Student: The target is succinate dehydrogenase assembly factor 2 from Moraxella.

Target sequence: MSKEPTLHQRRIIYQARRGLKELDYYIDPYVKEHYLLADDDEQSAFERLLGYEDPDLLLFFLGQDSPDDEKVAHLIQKIKTLKYA

Starting antibody Fv: VH: EVQLVESGGGLVQPGGSLRLSCAASGFTYSSKSTHWVRQAPGKGLEWVASINTVVGRISYADSVKGRFTISADTSKNTAYLQMNSLRAEDTAVYYCARKQYSRYSGGSLVYWGQGTLVTVSS VL: DIQMTQSPSSLSASVGDRVTITCRASQSIYDFLAWYQQKPGKAPKLLIYSASRLQSGVPSRFSGSRSGTDFTLTISSLQPEDFATYYCQQRLSTPWTFGQGTKVEIK

Predicted starting complex, target first:
């Protein structure tokens, strides 16, 4: 059964594409395969993740910096693991 | 139409304080990062501070750390720059600026106010 | 801090000239480089973002390029409305820093 997104979730999915190859490499698969299936806490963390600037996100995914939000930091690691699993 | 309006500039003596406001209107939902950029008379642009209310991040230029405080009131769609312990070198036009979504303009500062003048002089 | 070294600080040119302005970053900033135009008494206007992408509404005579840490703004055929001051800005990390500016004057 496919999950139909709410209006809010559609807006988040639309916002998720950054237009930067290095970020979309990580974010697009998560949005496509995981976001709508995640629990409310993880969805909220993803929405906060999208609030960071592209340079910050790039450094987070490269492991050269970390967000001060623990749930976003955990989500960054999960997203990275999805690419190498 | 997106509009940013700065206010609160004026003449103040060294050691004094001013609070600048950046009122935003016409924005649809987006990440709410507000930046302050200043320009001393006849000089170049200097980034001063930023606030990202979505993720709670605040950053300052070294030249203003400890003296300036950036804040925001999301209910009024307004950001503030509290400037304390003002010095002559703080004399400048102060602009506030905002970005669009990253897919548009790469997250660079697209929207700018017309600036407010701060003069710090005896 | 990341320093942006912009050159030249000023230049004189005629309408129709090809103009090139450069910025060098003190370290890698990837493509997180913007170019702004500023006319006297006005706020800066974004021209180029992500090193080479043209902002909406900006004429196609403006272009940007990157080679390593060297960034170039080119105006292919200078027009009367292009006489202004130009700034590069890195936005990889705070503090965000601008080049010192390049004033383009009529010859």
């Amino acid at each position: 059964m496919s999950k139909e997104p709410t209006l809010h979730q559609r807006r988040i999915i639309y916002q998720a594409r950054r237009g930067l190859k290095e970020l979309d490499y990580y974010i697009d698969p998560y949005v496509k395969e995981h976001y709508l299936l995640a629990d409310d806490d993880e969805q909220s963390a993803f929405e906060r993740l999208l609030g960071y600037e592209d340079p910050d996100l790039l450094l987070f995914f490269l492991g050269q910096d970390s967000p001060d939000d623990e749930k976003v930091a955990h989500l960054i690691q999960k997203i990275k693991t999805l690419k190498y699993a | 139409e997106v509009q940013l309006v700065e206010s609160g500039g004026g003449l103040v003596q060294p050691g004094g304080s001013l609070r600048l406001s950046c009122a935003a209107s016409g924005f649809t939902y987006s990440s709410k990062s507000t930046h302050w950029v200043r320009q001393a008379p006849g000089k170049g642009l200097e980034w001063v501070a930023s606030i990202n209310t979505v993720v709670g991040r605040i950053s300052y230029a070294d030249s203003v750390k400890g003296r300036f405080t950036i804040s925001a009131d999301t209910s009024k769609n307004t950001a503030y720059l509290q400037m304390n312990s003002l010095r002559a070198e703080d004399t400048a036009v102060y602009y506030c600026a905002r970005k669009q979504y990253s897919r548009y303009s790469g997250g660079s500062l697209v929207y700018w106010g017309q600036g407010t003048l701060v003069t710090v002089s005896s | 801090d990341i320093q942006m070294t912009q050159s030249p600080s000023s230049l004189s040119a005629s309408v129709g000239d090809r103009v090139t302005i450069t910025c060098r970053a003190s370290q890698s900033i990837y493509d997180f480089l913007a170019w702004y135009q500023q006319k006297p008494g006005k706020a800066p206007k974004l021209l180029i973002y992500s090193a080479s992408r043209l902002q909406s509404g900006v004429p196609s005579r403006f272009s940007g390029s990157r080679s390593g840490t060297d960034f170039t703004l080119t105006i292919s055929s200078l027009q009367p409305e292009d006489f202004a001051t130009y700034y590069c800005q890195q936005r990889l990390s705070t503090p965000w820093t601008f080049g010192q500016g390049t004033k383009v004057e009529i010859k």

Tutor: All structures and outcomes here are computed predictions, and none has been confirmed by experiment.

Student: Numbering each chain sequentially, the first step is light-chain F32L, in CDR-L1. What happens?

Tutor: The design is predicted to bind far worse. Light-chain Phe32 rests against the target's Leu20, Asp54, Pro55 and Leu58, and with leucine there the antibody has no reliable placement. Leucine is also hydrophobic, so the broad, flat ring is probably what suits this patch.

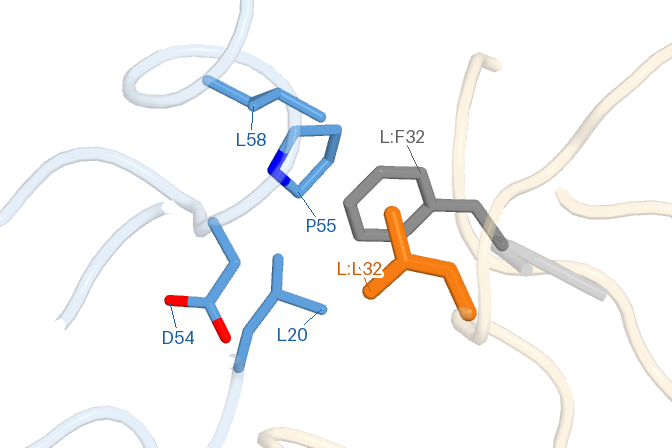
Light-chain F32L is shown by target Leu20, Asp54, Pro55 and Leu58, with the old side chain gray, the new one orange and target residues blue. Only one of the repeated predictions is pictured each time, with dashes for its possible hydrogen bonds; a bond that most other predictions lack is treated as absent in the text.

Student: What about heavy-chain V55A/R103Y with light-chain F32Q?

Tutor: The modelled interface deteriorates sharply. In the parent sequence, heavy-chain Val55 in CDR-H2 touches target Gly51 and Tyr52, while heavy-chain Arg103 in CDR-H3 leans on and hydrogen-bonds to target Tyr14. The variant has no dependable pose. Losing the light-chain ring again is a plausible cause, but the edits cannot be separated.

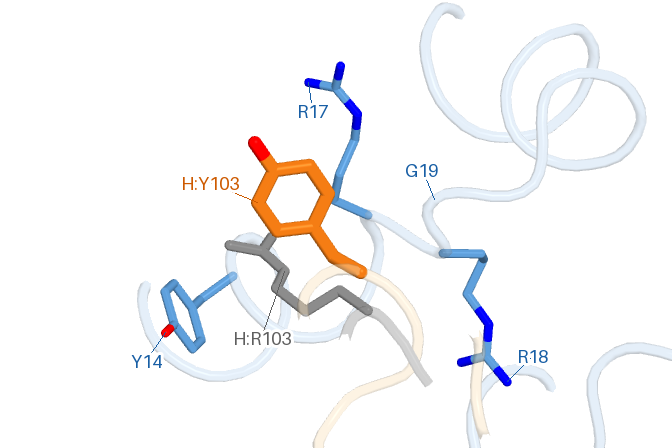
Heavy-chain R103Y is shown with target Tyr14, Arg17, Arg18 and Gly19.

Student: And heavy-chain Y104G, in CDR-H3?

Tutor: Predicted binding is about the same, so the parent sequence stays. Glycine gives up the tyrosine's hydrogen bond to target Tyr14. Some other heavy-chain contacts fade, while heavy-chain Arg57 picks up target Phe60 and Asp65. The tyrosine's bond appears dispensable.

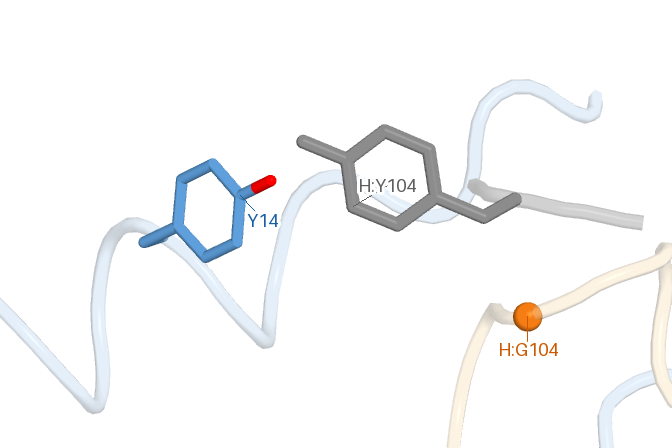
Heavy-chain Y104G is shown with target Tyr14.

Student: How does heavy-chain Y29S, in CDR-H1, fare?

Tutor: The modelled interface is essentially unchanged, and the edit is not kept. Neither residue holds a steady contact with the target, which probably explains the indifference. A new hydrogen bond from heavy-chain Arg103 to the backbone of target Arg17 brings no clear benefit.

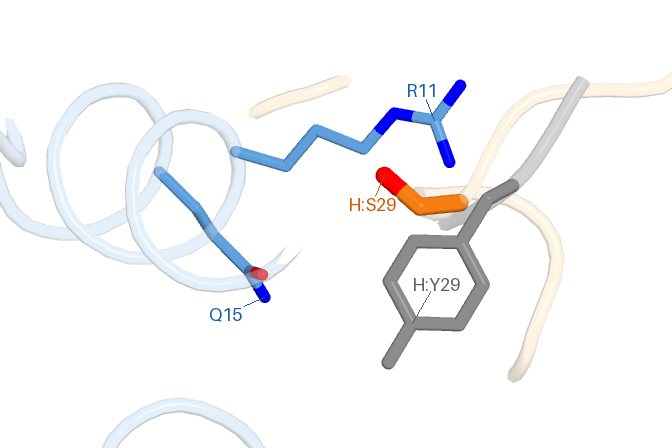
Heavy-chain Y29S is shown with target Arg11 and Gln15.

Student: Next is heavy-chain K32R/G106P with light-chain W96F.

Tutor: This is predicted to bind better and becomes the parent sequence. Heavy-chain Lys32 has no lasting target contact, whereas arginine hydrogen-bonds to the backbone of target Leu50 and lies against Glu53, despite the like charge of target Arg18 nearby. Heavy-chain Pro106 only grazes target Asp54, as glycine does, though it may stiffen CDR-H3. Light-chain position 96 has no steady contact either way. Elsewhere, heavy-chain Arg57 gains target Phe60 and Asp65, and a few other contacts lapse. No single edit can take the credit.

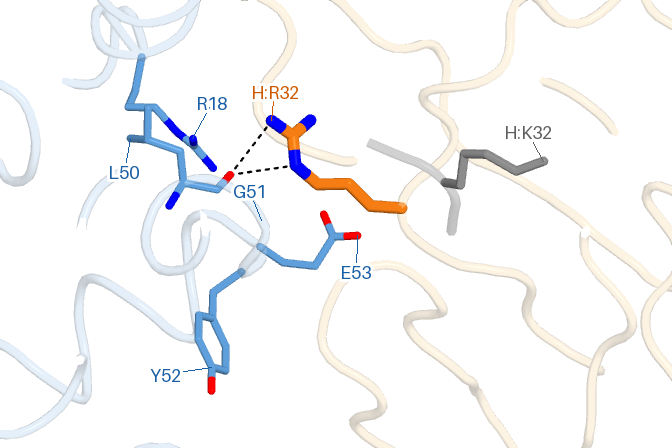
Heavy-chain K32R is shown with target Arg18, Leu50, Gly51, Tyr52 and Glu53.

Student: What does heavy-chain S33E, in CDR-H1, do?

Tutor: The modelled interface deteriorates. The serine hydrogen-bonds to target Glu53. Glutamate still touches that residue, but it replaces a small hydrogen-bond donor with a negative charge next to another, so repulsion is the likely cost.

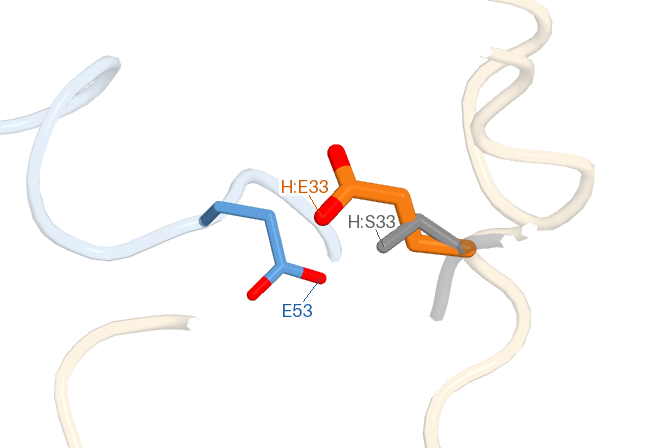
Heavy-chain S33E is shown with target Glu53.

Student: And light-chain F32E?

Tutor: Predicted binding is much worse, and no trustworthy pose emerges. The ring's contacts with target Leu20, Pro55 and Leu58 are hydrophobic, and its other partner, Asp54, is acidic. A carboxylate presumably suits neither, although the leucine result suggests that removing the ring is damaging enough.

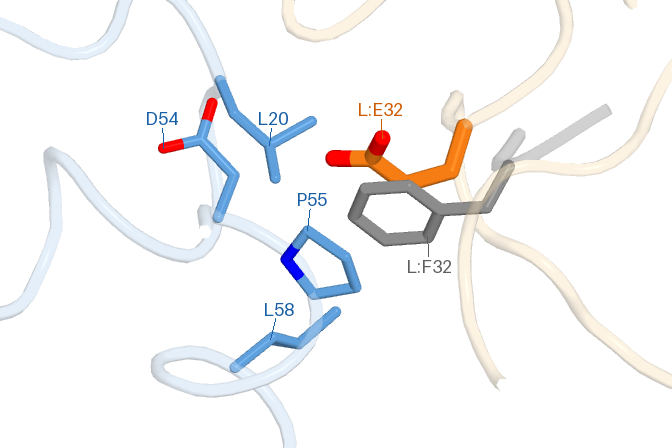
Light-chain F32E is shown with target Leu20, Asp54, Pro55 and Leu58.

Student: What comes of heavy-chain R32E/N52F/P106F?

Tutor: The modelled interface deteriorates severely, leaving the placement uncertain. The edits remove the side chains by which heavy-chain Arg32 and Asn52 bond to the backbone of target Leu50 and Gly51. They could also put an acid near target Glu53 and a bulky ring near Asp54. Any of these might be responsible.

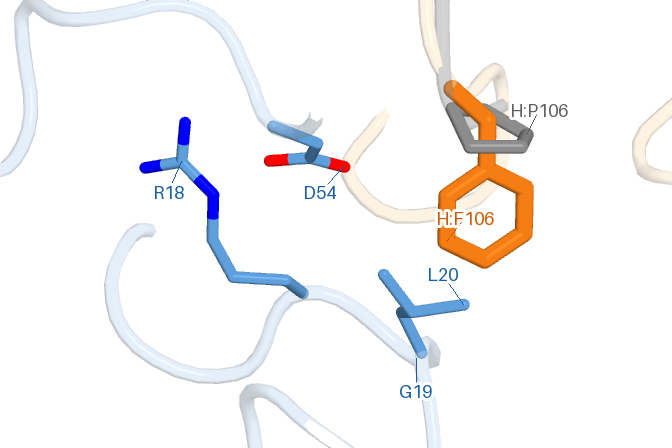
Heavy-chain P106F is shown with target Arg18, Gly19, Leu20 and Asp54.

Student: How about heavy-chain V55F/R57L/R103V?

Tutor: That is predicted to bind far worse, again without a settled pose. In the parent sequence, heavy-chain Arg57 lies against target Tyr52 and Phe60 and forms a salt bridge with Asp65, which leucine cannot do. Heavy-chain Val55, beside target Gly51 and Tyr52, becomes bulkier, and heavy-chain Arg103, against target Tyr14, becomes shorter. Their shares of the loss are unknown.

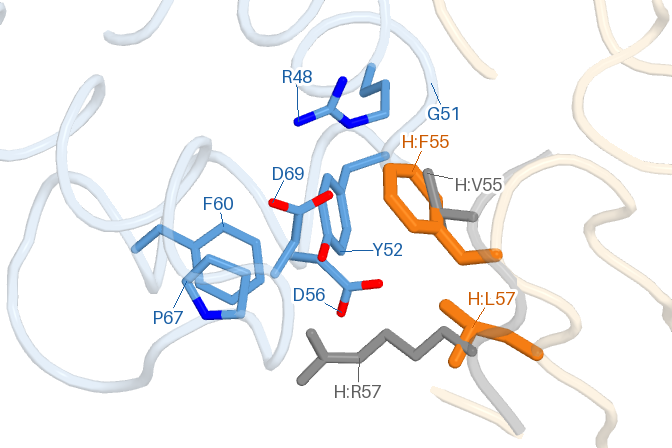
Heavy-chain R57L and V55F are shown with target Arg48, Gly51, Tyr52, Asp56, Phe60, Pro67 and Asp69.

Student: What does heavy-chain Y104G do on the current parent sequence?

Tutor: It again makes no real difference to predicted binding and is left out. Here the tyrosine has no steady target contact, while glycine makes a backbone-to-backbone hydrogen bond with target Arg18. In both backgrounds, this side chain seems to matter little.

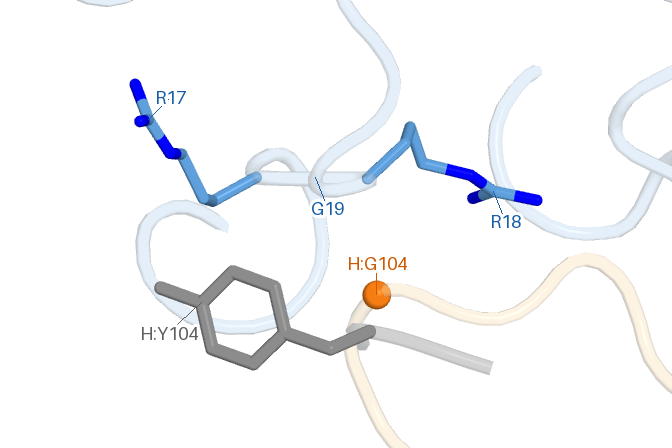
Heavy-chain Y104G is shown with target Arg17, Arg18 and Gly19.

Student: Then heavy-chain V55L with light-chain R91S/S93K?

Tutor: The design is predicted to bind worse. Heavy-chain Leu55 keeps target Tyr52 but loses Gly51, and heavy-chain Asn52 loses its bond to that glycine's backbone. In CDR-L3, light-chain position 91 only brushes target Pro55 either way, while Lys93 makes fuller contact with target Leu59. The longer leucine may disturb the fit around target Gly51, but this step does not isolate it.

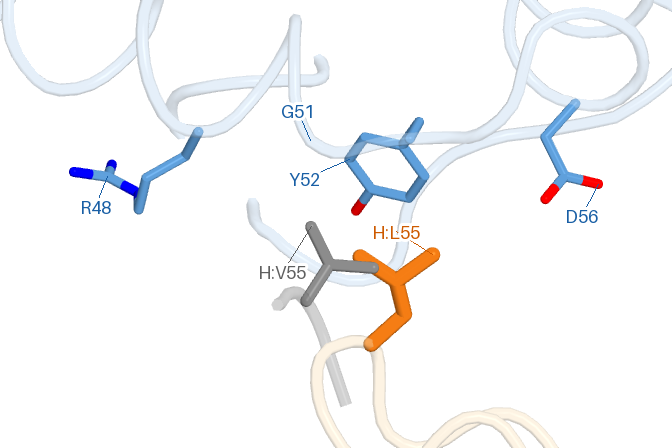
Heavy-chain V55L is shown with target Arg48, Gly51, Tyr52 and Asp56.

Student: What about light-chain F32P/R91A/S93T?

Tutor: The modelled interface deteriorates. Light-chain Pro32 keeps target Leu20 but gives up Asp54, Pro55 and Leu58. Light-chain positions 91 and 93 remain marginal, near target Pro55 and Leu59. The lost ring is the likeliest cause, though the contacts do not explain why this combination suffers less than the other replacements of Phe32.

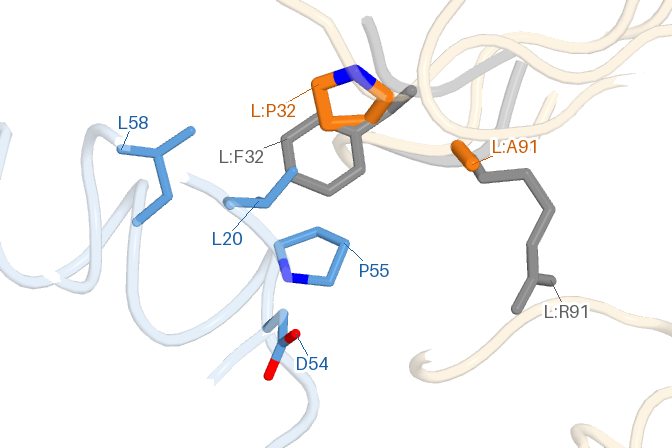
Light-chain F32P and R91A are shown with target Leu20, Asp54, Pro55 and Leu58.

Student: And heavy-chain R32I?

Tutor: Predicted binding holds about level, and arginine stays. Isoleucine loses the bond to the backbone of target Leu50 and only skims Gly51 and Glu53, but it also removes a positive charge near target Arg18. These effects may cancel. It is a reason not to credit the earlier gain to the arginine's contacts alone.

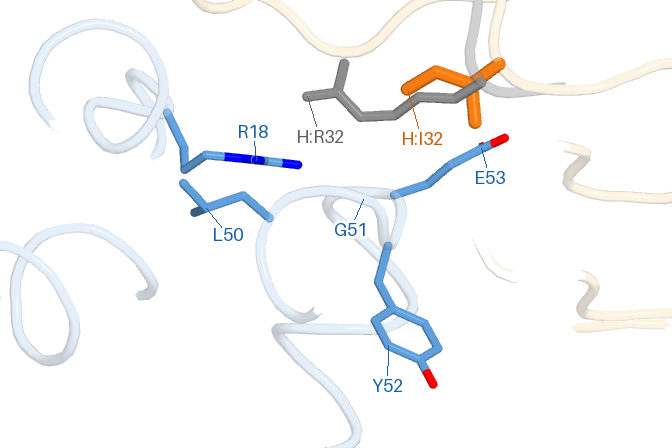
Heavy-chain R32I is shown with target Arg18, Leu50, Gly51, Tyr52 and Glu53.

Student: How does light-chain L92W, in CDR-L3, turn out?

Tutor: It is predicted to bind far worse. Leucine touches target Leu59, and tryptophan reaches Pro55 and Leu58 as well. However, the pose shifts, and heavy-chain Arg57 loses target Tyr52, Phe60 and Asp65. The large ring seems to gain local contact by displacing the antibody, a cost that new heavy-chain contacts with target Glu53 and Tyr14 do not repay.

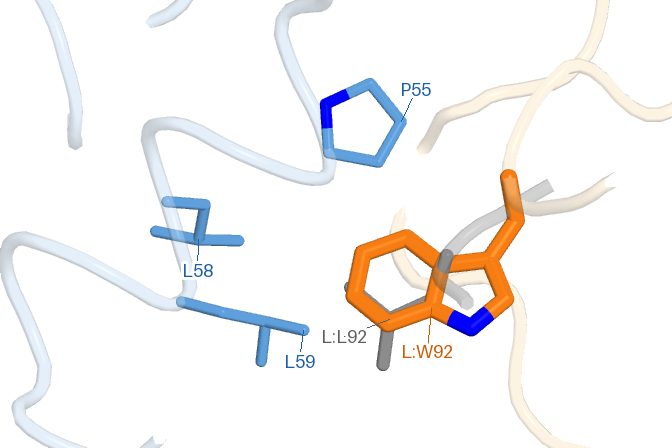
Light-chain L92W is shown with target Pro55, Leu58 and Leu59.

Student: What happens with heavy-chain R57V?

Tutor: The modelled interface deteriorates greatly. Valine holds none of the arginine's contacts with target Tyr52, Phe60 and Asp65, and the pose moves. As a lone edit, it supports the idea that this CDR-H2 position is an anchor, needing length to reach the aromatic rings and charge to pair with the acid.

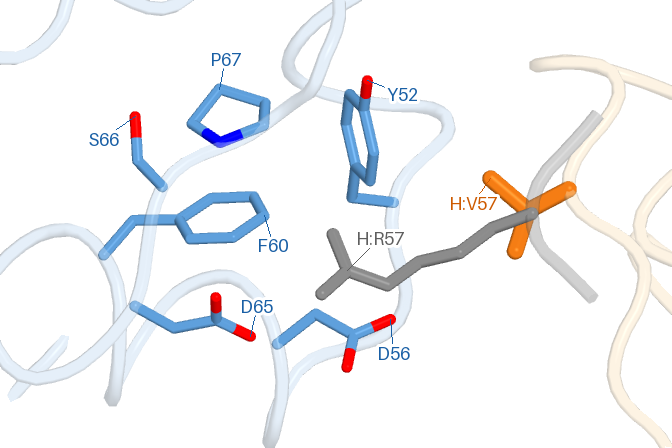
Heavy-chain R57V is shown with target Tyr52, Asp56, Phe60, Asp65, Ser66 and Pro67.

Student: And heavy-chain K99N, in CDR-H3?

Tutor: The modelled interface improves, and the edit joins the parent sequence. Lysine's salt bridge with target Glu53 gives way to a hydrogen bond from asparagine. Heavy-chain Arg32 also gains a bond to the backbone of target Gly51, and heavy-chain Tyr104 meets target Arg18. A compact, neutral donor may fit better here, since Arg32 and target Arg18 already supply positive charge in this region.

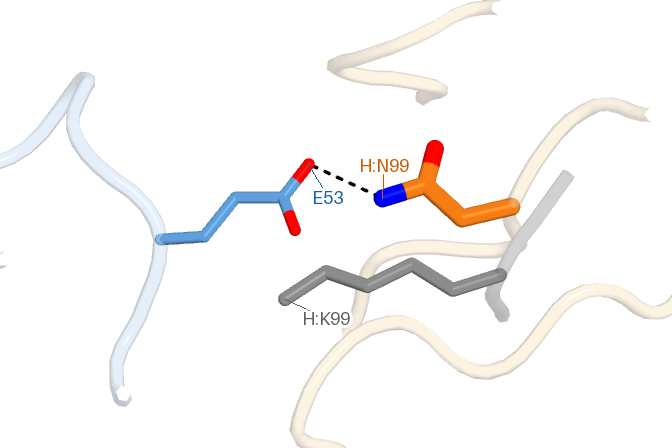
Heavy-chain K99N is shown with target Glu53.

Student: What about heavy-chain L109I, in the same loop?

Tutor: This is predicted to bind better and is carried forward. Neither residue has a steady target contact, so the effect looks indirect. In the heavy chain, Pro106 now settles against target Leu20, the backbone of Gly107 bonds to target Asp54, and Ser33 sits against target Glu53. Heavy-chain Arg57 loses a salt bridge to target Asp56, and heavy-chain Tyr104 leaves target Arg18. The beta-branched isoleucine may favor a better-fitting loop shape.

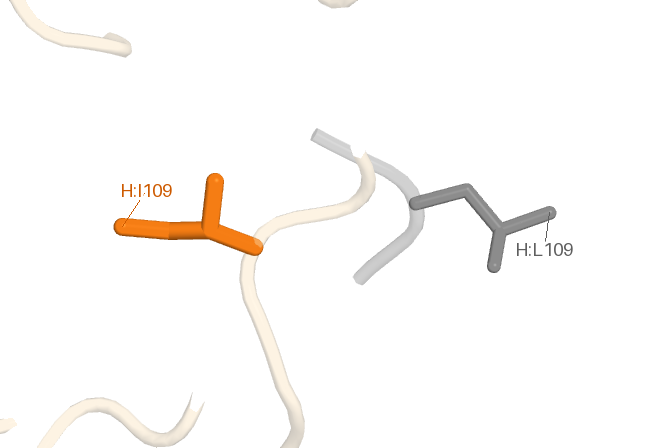
Heavy-chain L109I is shown with the old binder laid onto the new pose and no target residue close enough to draw.

Student: And heavy-chain Y101K, also in CDR-H3?

Tutor: Predicted binding is much the same, so tyrosine stays. Its hydrogen bond to the backbone of target Arg17 is exchanged for a salt bridge from lysine to target Asp54, apparently an even trade.

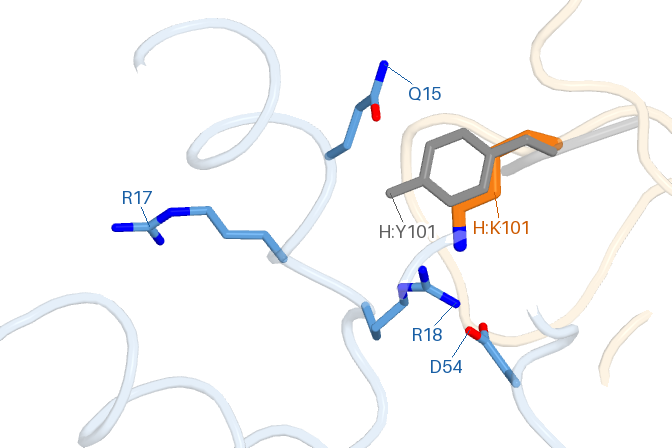
Heavy-chain Y101K is shown with target Gln15, Arg17, Arg18 and Asp54.

Student: Which design is best overall?

Tutor: The one carrying heavy-chain K32R/K99N/G106P/L109I and light-chain W96F. It is predicted to bind far better than the start, and its interface is modelled with confidence.

Its sequence is: VH: EVQLVESGGGLVQPGGSLRLSCAASGFTYSSRSTHWVRQAPGKGLEWVASINTVVGRISYADSVKGRFTISADTSKNTAYLQMNSLRAEDTAVYYCARNQYSRYSPGSIVYWGQGTLVTVSS VL: DIQMTQSPSSLSASVGDRVTITCRASQSIYDFLAWYQQKPGKAPKLLIYSASRLQSGVPSRFSGSRSGTDFTLTISSLQPEDFATYYCQQRLSTPFTFGQGTKVEIK

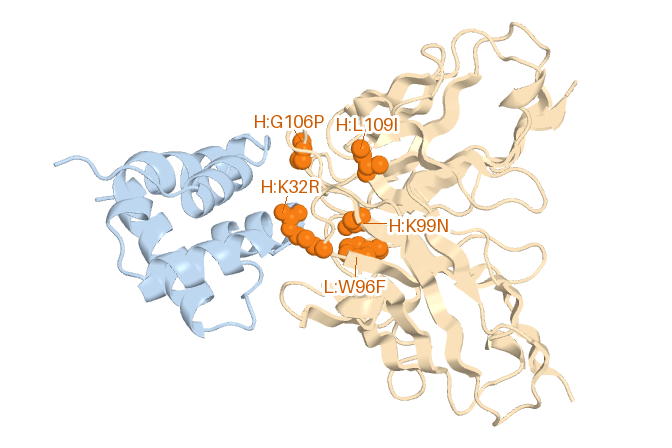
The whole final complex is shown with the target pale blue, the binder pale orange and the side chains that differ from the start as orange spheres.

Student: So what does this target want from a binder?

Tutor: The predictions favor a flat aromatic ring at light-chain 32, covering target Leu20, Asp54 and Pro55. Beside it, light-chain Tyr30 meets target Leu58 and Leu62, and a moderately sized leucine at light-chain 92 meets target Leu59. They also favor a long, positive side chain at heavy-chain 57, reaching target Phe60 and Asp65.

Target Glu53 is best served by small, neutral hydrogen-bond donors, as at heavy-chain Ser33, Asn99 and Ser108. Heavy-chain Asn52 and Val55 fit around target Gly51, and heavy-chain Arg103 lies against target Tyr14 and Arg17, though these three are only edited in combinations. CDR-H3 does better with isoleucine at 109, which seems to help present Pro106 and Gly107 to the target. Heavy-chain 29, 32, 101 and 104 each tolerate a quite different side chain.

The predictions argue against removing the light-chain Phe32 ring, shortening heavy-chain Arg57, placing an acid beside target Glu53, or adding bulk at light-chain 92. An extra contact or salt bridge is no sure gain, and it appears to matter more that the main anchors stay in place.